Interviewer: What is the target, and where does the binder sit on it?

Designer: It is a 4-oxalocrotonate tautomerase-like domain-containing protein from Actinomycetes. The binder, a 118-residue nanobody, is modelled against two helical stretches and an adjoining loop. All structures and binding effects here are computed, not measured.

Interviewer: The target sequence is: MVSVVATTDLPLERVDIPQFVDRLGEAARIGLGLPPGLRSVYLVPLTKEYTTAKDGFEATIVLYSAPGKTLEQKRAAIADLNSVVQSYDWGGDAKVVVIIKEHEPENVGVNGVLRWDTLNQPSE

The starting nanobody is: QVQLVESGGGMVQPGGSLRLSCAASGFTLLFYSMSWVRRAPGKGPEWVSTISADDGSINYADSVKGRFTISRDNAKNTLYLQMNSLKPEDTALYYCAARLNPRHKAHWGQGTQVTVSS

Predicted structure:
């Protein structure tokens, strides 16, 4: 499972937003070597006055992932996410920052259950 | 480094089939618009088929529609062109090309020769 949070001032009116969201998710999933359907994507749009003054646009994309991804997988995810963003004509330059934050099972819960507990449950 | 390497060309009789491959390295081809383009002897480049980066839509030139099928294998980072019912006029050097969008410069392979003759 990977969660993708993309915060951006990119002019999203220029793109099909559901498609863009799906492509960001696929870039992260494929880069990290995850099976189909193991990703959640959140797009957080901002207008320019809520971001640092600059020429062009930016996106900061945070990947929340379980540990154990290889350096090669991280390189791939970073490159693929950049390719998705750069594949659109935004009307200006886009700077893409990707941050990968790994989380241990004792620090993650799903539907009220700690991930550590799920992994340490006896198989019945 | 970005690299595209075509293979699978050869000599075949009219009505035959070939499958061309284009192996990509240095980038993930799923996120690029991928095309096949051919150049027949003494002619300029002719667009054959494209899978679009944004929605994965597929388009063919009228001259190959119904006979050729473009596809990709993301696990192998490889683009394919299945060519059926080949005709002598399909004889050409076949290239694959990768482009992020229409404003970006395309990356090209070296090409693979397809020859259709009796």

How do they meet?

Designer: I number each chain sequentially, without an antibody scheme. In the binder's CDR1, Thr28 hydrogen-bonds to and rests against target Asp80, while Phe31 lies across target Glu26, Ala27, Asp80 and Val84. In CDR2, the Ala53 backbone hydrogen-bonds to target Arg23. In CDR3, Leu100 leans on target Ser83, Asn101 hydrogen-bonds to the target's Gln86 backbone, and Arg103 forms a salt bridge with target Asp89. This is our first template, the best design so far, against which mutations are judged.

Interviewer: Consider lysine in place of the binder's Thr28, tyrosine in place of Phe31 and glutamate in place of Asp54. Do they raise, lower or preserve binding?

Designer: They lower predicted binding sharply, and the variant has no reliable placement. Lysine may lose threonine's short hydrogen bond to target Asp80, and tyrosine adds a hydroxyl where space may be tight, but no single mutation can be blamed.

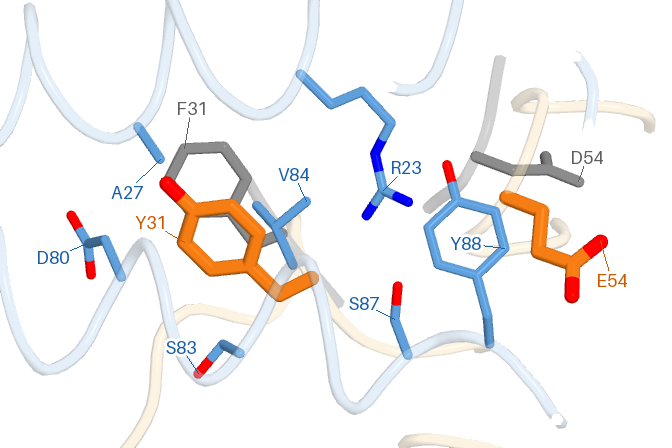
Tyrosine in place of Phe31 and glutamate in place of Asp54 near target Arg23, Asp80 and Val84, with old side chains gray, new ones orange and target residues blue. Here and below, any dashes link polar atoms that lie close in one sampled model; the description keeps to bonds found in a majority of the models.

Interviewer: Categorise isoleucine in place of Thr28, arginine in place of Leu30 and threonine in place of Arg103: affinity-enhancing, reducing or neutral?

Designer: Strongly affinity-reducing, by prediction, with no convincing complex. Isoleucine lacks a hydroxyl for target Asp80, and threonine cannot keep the salt bridge to target Asp89. Binder Leu30 only grazes the target's nonpolar Ile30, an unlikely partner for arginine. Any of these could contribute.

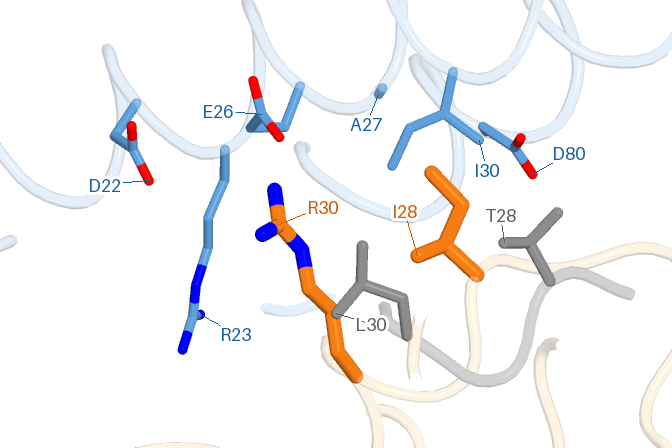
Isoleucine in place of Thr28 and arginine in place of Leu30, near target Glu26, Ile30 and Asp80.

Interviewer: How does a variant with asparagine in place of Ser33, alanine in place of Asp54 and arginine in place of Asn101 rank against the template?

Designer: Far above it in predicted binding, so it becomes the template. Binder position 33 has no lasting target contact before or after. Asp54 only skims target Gln19 and Arg23, whereas Ala54 hydrogen-bonds to Gln19 through its backbone. Arg101 trades asparagine's bond to target Gln86 for packing along Ser87, Tyr88 and Asp89, a hydrogen bond to the Tyr88 backbone and a salt bridge with Asp89. A long, positive side chain plausibly suits that acidic loop, though this round cannot apportion credit.

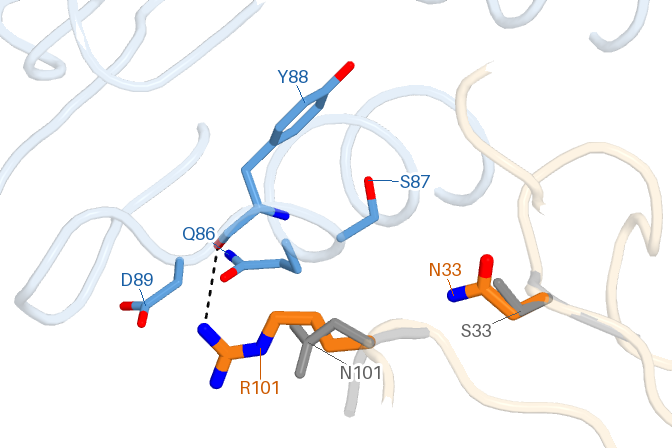
Arginine in place of Asn101 and asparagine in place of Ser33, with target Gln86 through Asp89.

Interviewer: Tell me whether asparagine back in place of Arg101 improves affinity.

Designer: No, predicted affinity is about steady, and the template keeps arginine. Asn101 bonds to the target's Gln86 backbone and touches Ser87, while binder Arg103 takes over the salt bridge with target Asp89, perhaps compensating. This suggests that the previous gain owes much to Asn33, Ala54 or both.

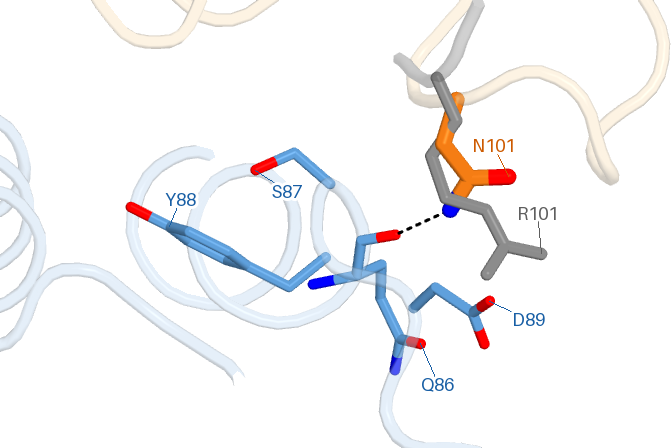
Asparagine in place of Arg101, beside target Gln86, Ser87 and Asp89.

Interviewer: What happens to binding if we go with tyrosine in place of Arg101?

Designer: It is predicted to get much weaker, and no dependable pose emerges. Losing arginine's charge is an insufficient explanation, since neutral asparagine is tolerated. More likely, a broad, rigid ring fits poorly against the target's loop.

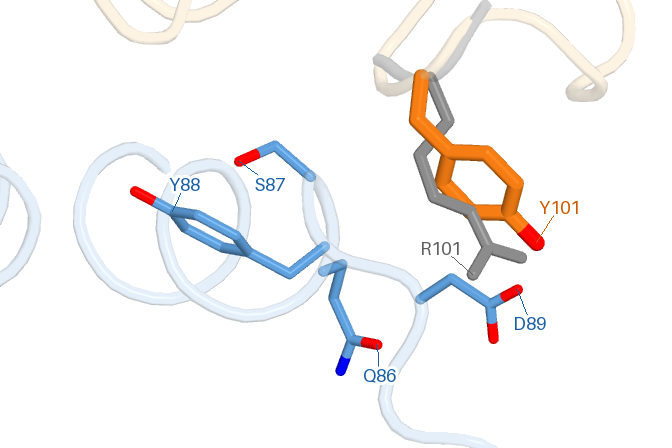
Tyrosine in place of Arg101, beside target Ser87, Tyr88 and Asp89.

Interviewer: Consider leucine in place of Phe31. Does it raise, lower or preserve binding?

Designer: It greatly lowers modelled binding, leaving the nanobody's position uncertain. Phe31 spans both helical stretches, from target Glu26 and Ala27 to Asp80 and Val84. Leucine is also hydrophobic, so the ring's size and flat shape probably matter.

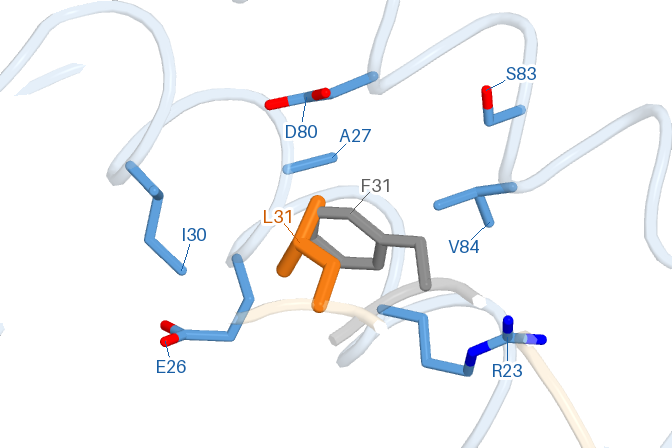
Leucine in place of Phe31, among target Glu26, Ala27, Asp80 and Val84.

Interviewer: How would you categorise glutamate in place of Thr28, asparagine in place of Tyr32 and leucine in place of Ala54?

Designer: As strongly affinity-reducing in the prediction, without a trustworthy arrangement. Glutamate would put a negative charge where threonine bonds to target Asp80, inviting repulsion. The other mutations remove a ring near target Ser83 and add bulk near target Gln19, so the cause stays unresolved.

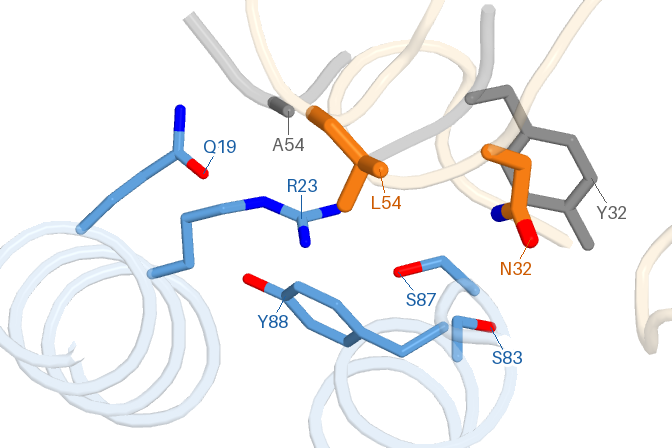
Leucine in place of Ala54 and asparagine in place of Tyr32, near target Gln19, Arg23 and Ser83.

Interviewer: Where does leucine in place of Tyr32 rank against the template?

Designer: Far below it in computed binding. Either residue merely brushes target Ser83. Binder Phe31 gains contact with target Ile30, and binder Leu100 shifts from target Ser87 to Gln86. These small changes don't explain the loss, though Tyr32 may help support the binding loops.

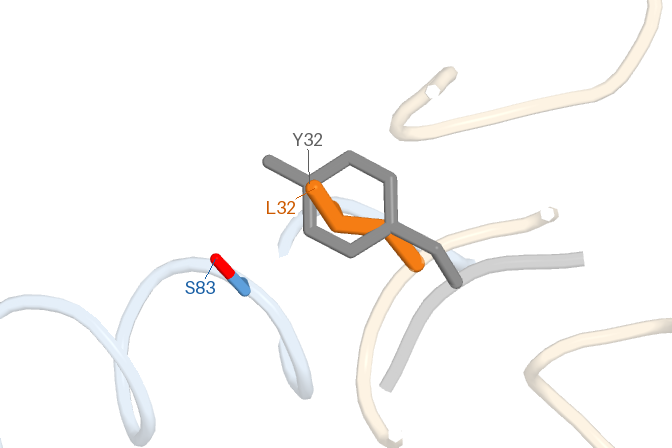
Leucine in place of Tyr32, beside target Ser83.

Interviewer: Can you tell me whether leucine in place of Phe31, phenylalanine in place of Asp55 and valine in place of Leu100 improve affinity?

Designer: No, expected affinity drops steeply, and the complex is poorly defined. Leu31 is already damaging alone and could account for that. We therefore learn little about adding a ring near target Gln19, or shortening the side chain that meets target Ser83 and Ser87.

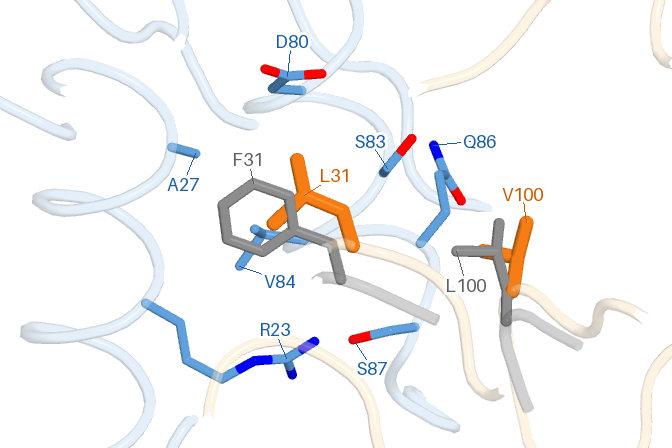
Leucine in place of Phe31 and valine in place of Leu100, near target Ala27, Ser83, Val84 and Ser87.

Interviewer: What happens with arginine in place of Phe31?

Designer: Predicted binding gets far weaker, with no settled pose. Target Glu26 and Asp80 might seem to invite a positive charge, but phenylalanine also covers the target's nonpolar Ala27 and Val84. A flexible, charged side chain probably cannot reproduce that fit.

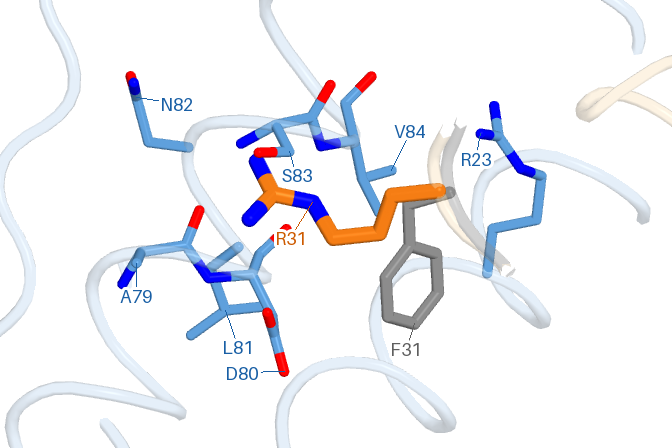
Arginine in place of Phe31, laid onto the template's pose near target Arg23, Asp80 and Val84.

Interviewer: Consider valine in place of Ala53, isoleucine in place of Leu100 and tyrosine in place of Arg101. Is binding raised, lowered or preserved?

Designer: Heavily lowered, the prediction says, and the new contacts cannot be assigned. Tyr101 alone has a similar effect. Branching close to the backbone might also disturb the fit near target Arg23, Ser83 and Ser87, but this round doesn't isolate that.

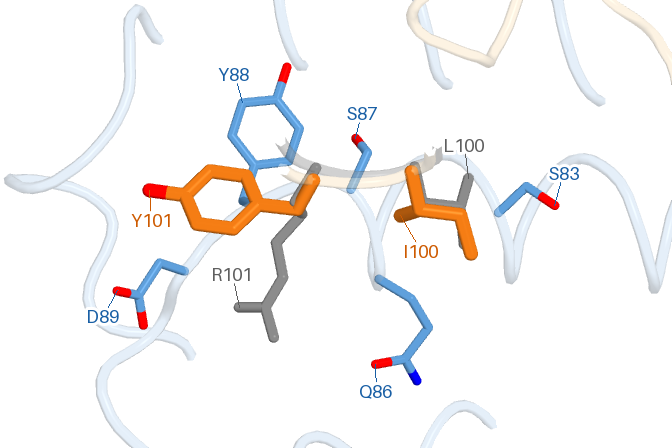
Tyrosine in place of Arg101 and isoleucine in place of Leu100, laid onto the template's pose near target Ser83, Ser87 and Asp89.

Interviewer: Categorise tyrosine in place of Ala54: enhancing, reducing or neutral?

Designer: Strongly affinity-enhancing, as computed, and it becomes the template. Where alanine offers a backbone hydrogen bond to target Gln19, tyrosine nestles against Gln19, Arg23, Ser87 and Tyr88 and hydrogen-bonds to the Ser87 backbone. A large ring with a polar tip seems suited to bridging the two sides of the site.

Elsewhere, binder Thr28 regains packing against target Asp80, the Phe31 backbone bonds to target Arg23, and Leu100 reaches target Gln86. Binder Arg101 loses its salt bridge with target Asp89, a cost apparently outweighed.

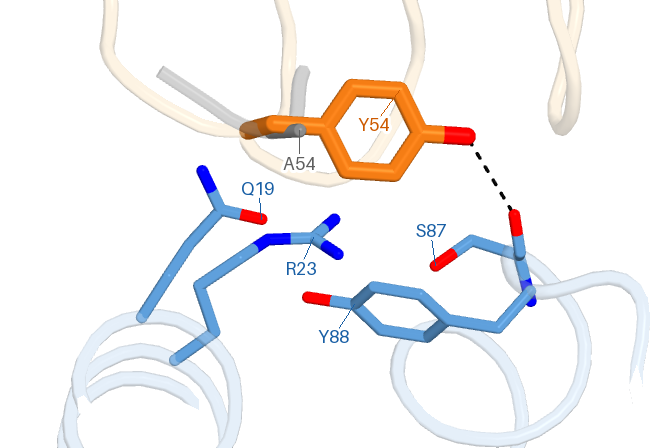
Tyrosine in place of Ala54, among target Gln19, Arg23, Ser87 and Tyr88.

Interviewer: How should threonine in place of Asp55 be ranked against this template?

Designer: Far below it for predicted binding. Both residues make only glancing contact with target Gln19, but the surroundings shift. Binder Tyr54 gains contact with target Asp22 and Glu26, including a hydrogen bond to Asp22. Meanwhile, the binder's Phe31 and Ala53 lose their backbone bonds to target Arg23, and Thr28 loses its packing against target Asp80. Asp55 may help hold CDR2 in shape.

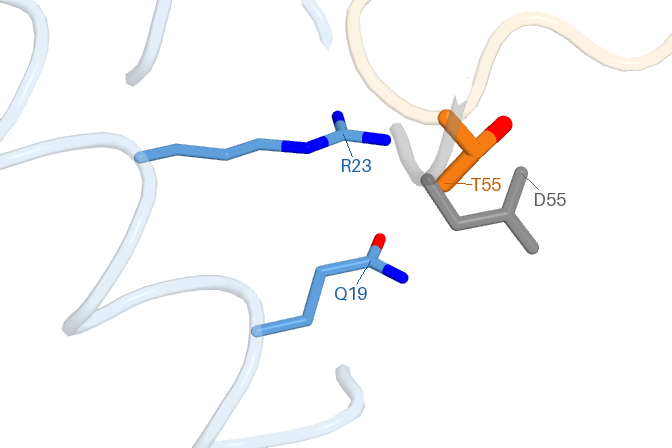
Threonine in place of Asp55, near target Gln19 and Arg23.

Interviewer: Tell me whether asparagine in place of Thr28, glycine in place of Tyr54 and asparagine in place of Asp55 improve affinity.

Designer: No, modelled affinity falls a long way, with no clear binding position. Glycine removes the ring lying between target Arg23 and Tyr88 and may loosen the loop. That is a plausible cause, although the mutations beside target Asp80 and Gln19 could contribute.

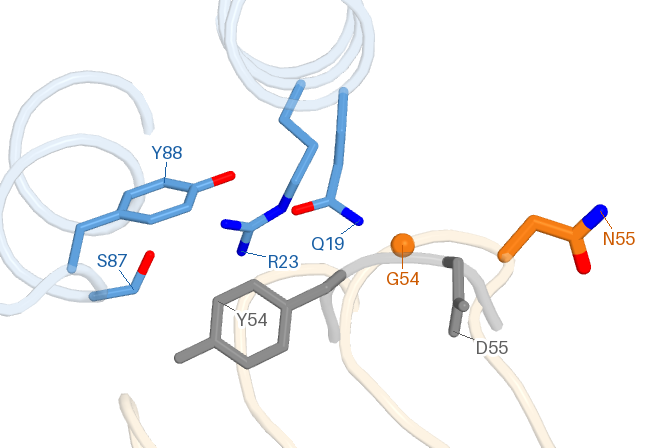
Glycine in place of Tyr54 and asparagine in place of Asp55, laid onto the template's pose near target Gln19, Arg23 and Tyr88.

Interviewer: What happens to binding with isoleucine in place of Tyr54?

Designer: It is predicted to get weaker. Isoleucine still meets target Tyr88 but gives up Gln19, Arg23 and Ser87, and the contacts that binder Thr28, Phe31 and Leu100 gain alongside tyrosine disappear. Hydrophobic bulk alone seems unable to replace tyrosine's reach and hydrogen bond.

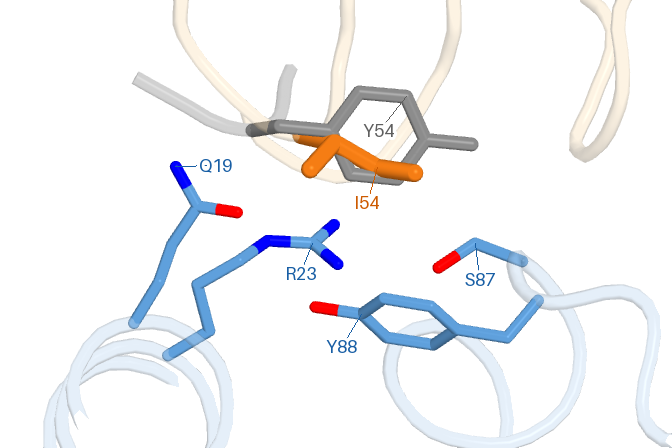
Isoleucine in place of Tyr54, with target Gln19, Arg23, Ser87 and Tyr88.

Interviewer: Which design is best overall?

Designer: The one with asparagine in place of the starting Ser33, tyrosine in place of Asp54 and arginine in place of Asn101. Its predicted binding is far better than the start's, and its interface is modelled with confidence. Its sequence is: QVQLVESGGGMVQPGGSLRLSCAASGFTLLFYNMSWVRRAPGKGPEWVSTISAYDGSINYADSVKGRFTISRDNAKNTLYLQMNSLKPEDTALYYCAARLRPRHKAHWGQGTQVTVSS

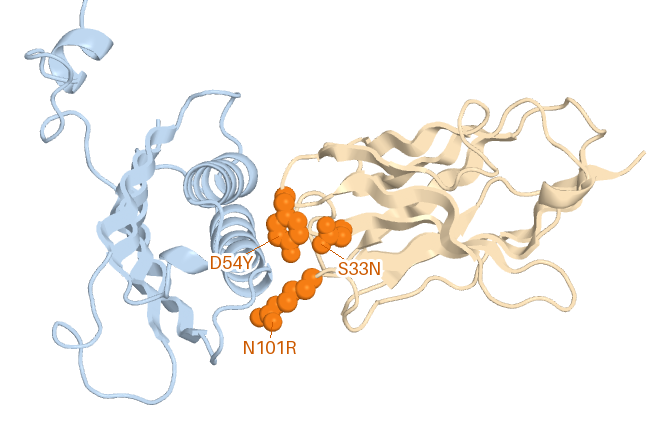
The whole final complex, with the target pale blue, the binder pale orange and the side chains that differ from the start as orange spheres.

Interviewer: What does this target want from a binder?

Designer: The predictions favor aromatic residues spanning the site: phenylalanine at binder position 31, over target Ala27 and Val84, and tyrosine at 54, between target Arg23 and Tyr88. Around them, the best design keeps a small hydroxyl-bearing Thr28 for target Asp80, Ala53 with its backbone bonded to target Arg23, and Leu100 against target Ser83, Gln86 and Ser87, though none of these is varied alone. At binder position 101, polar arginine and asparagine serve about equally where compared.

The predictions disfavor leucine or arginine at 31, tyrosine at 101 and trading Tyr54 for isoleucine. They also favor keeping the binder's Tyr32 and Asp55: both hardly contact the target, yet leucine at 32 or threonine at 55 costs a great deal of predicted binding.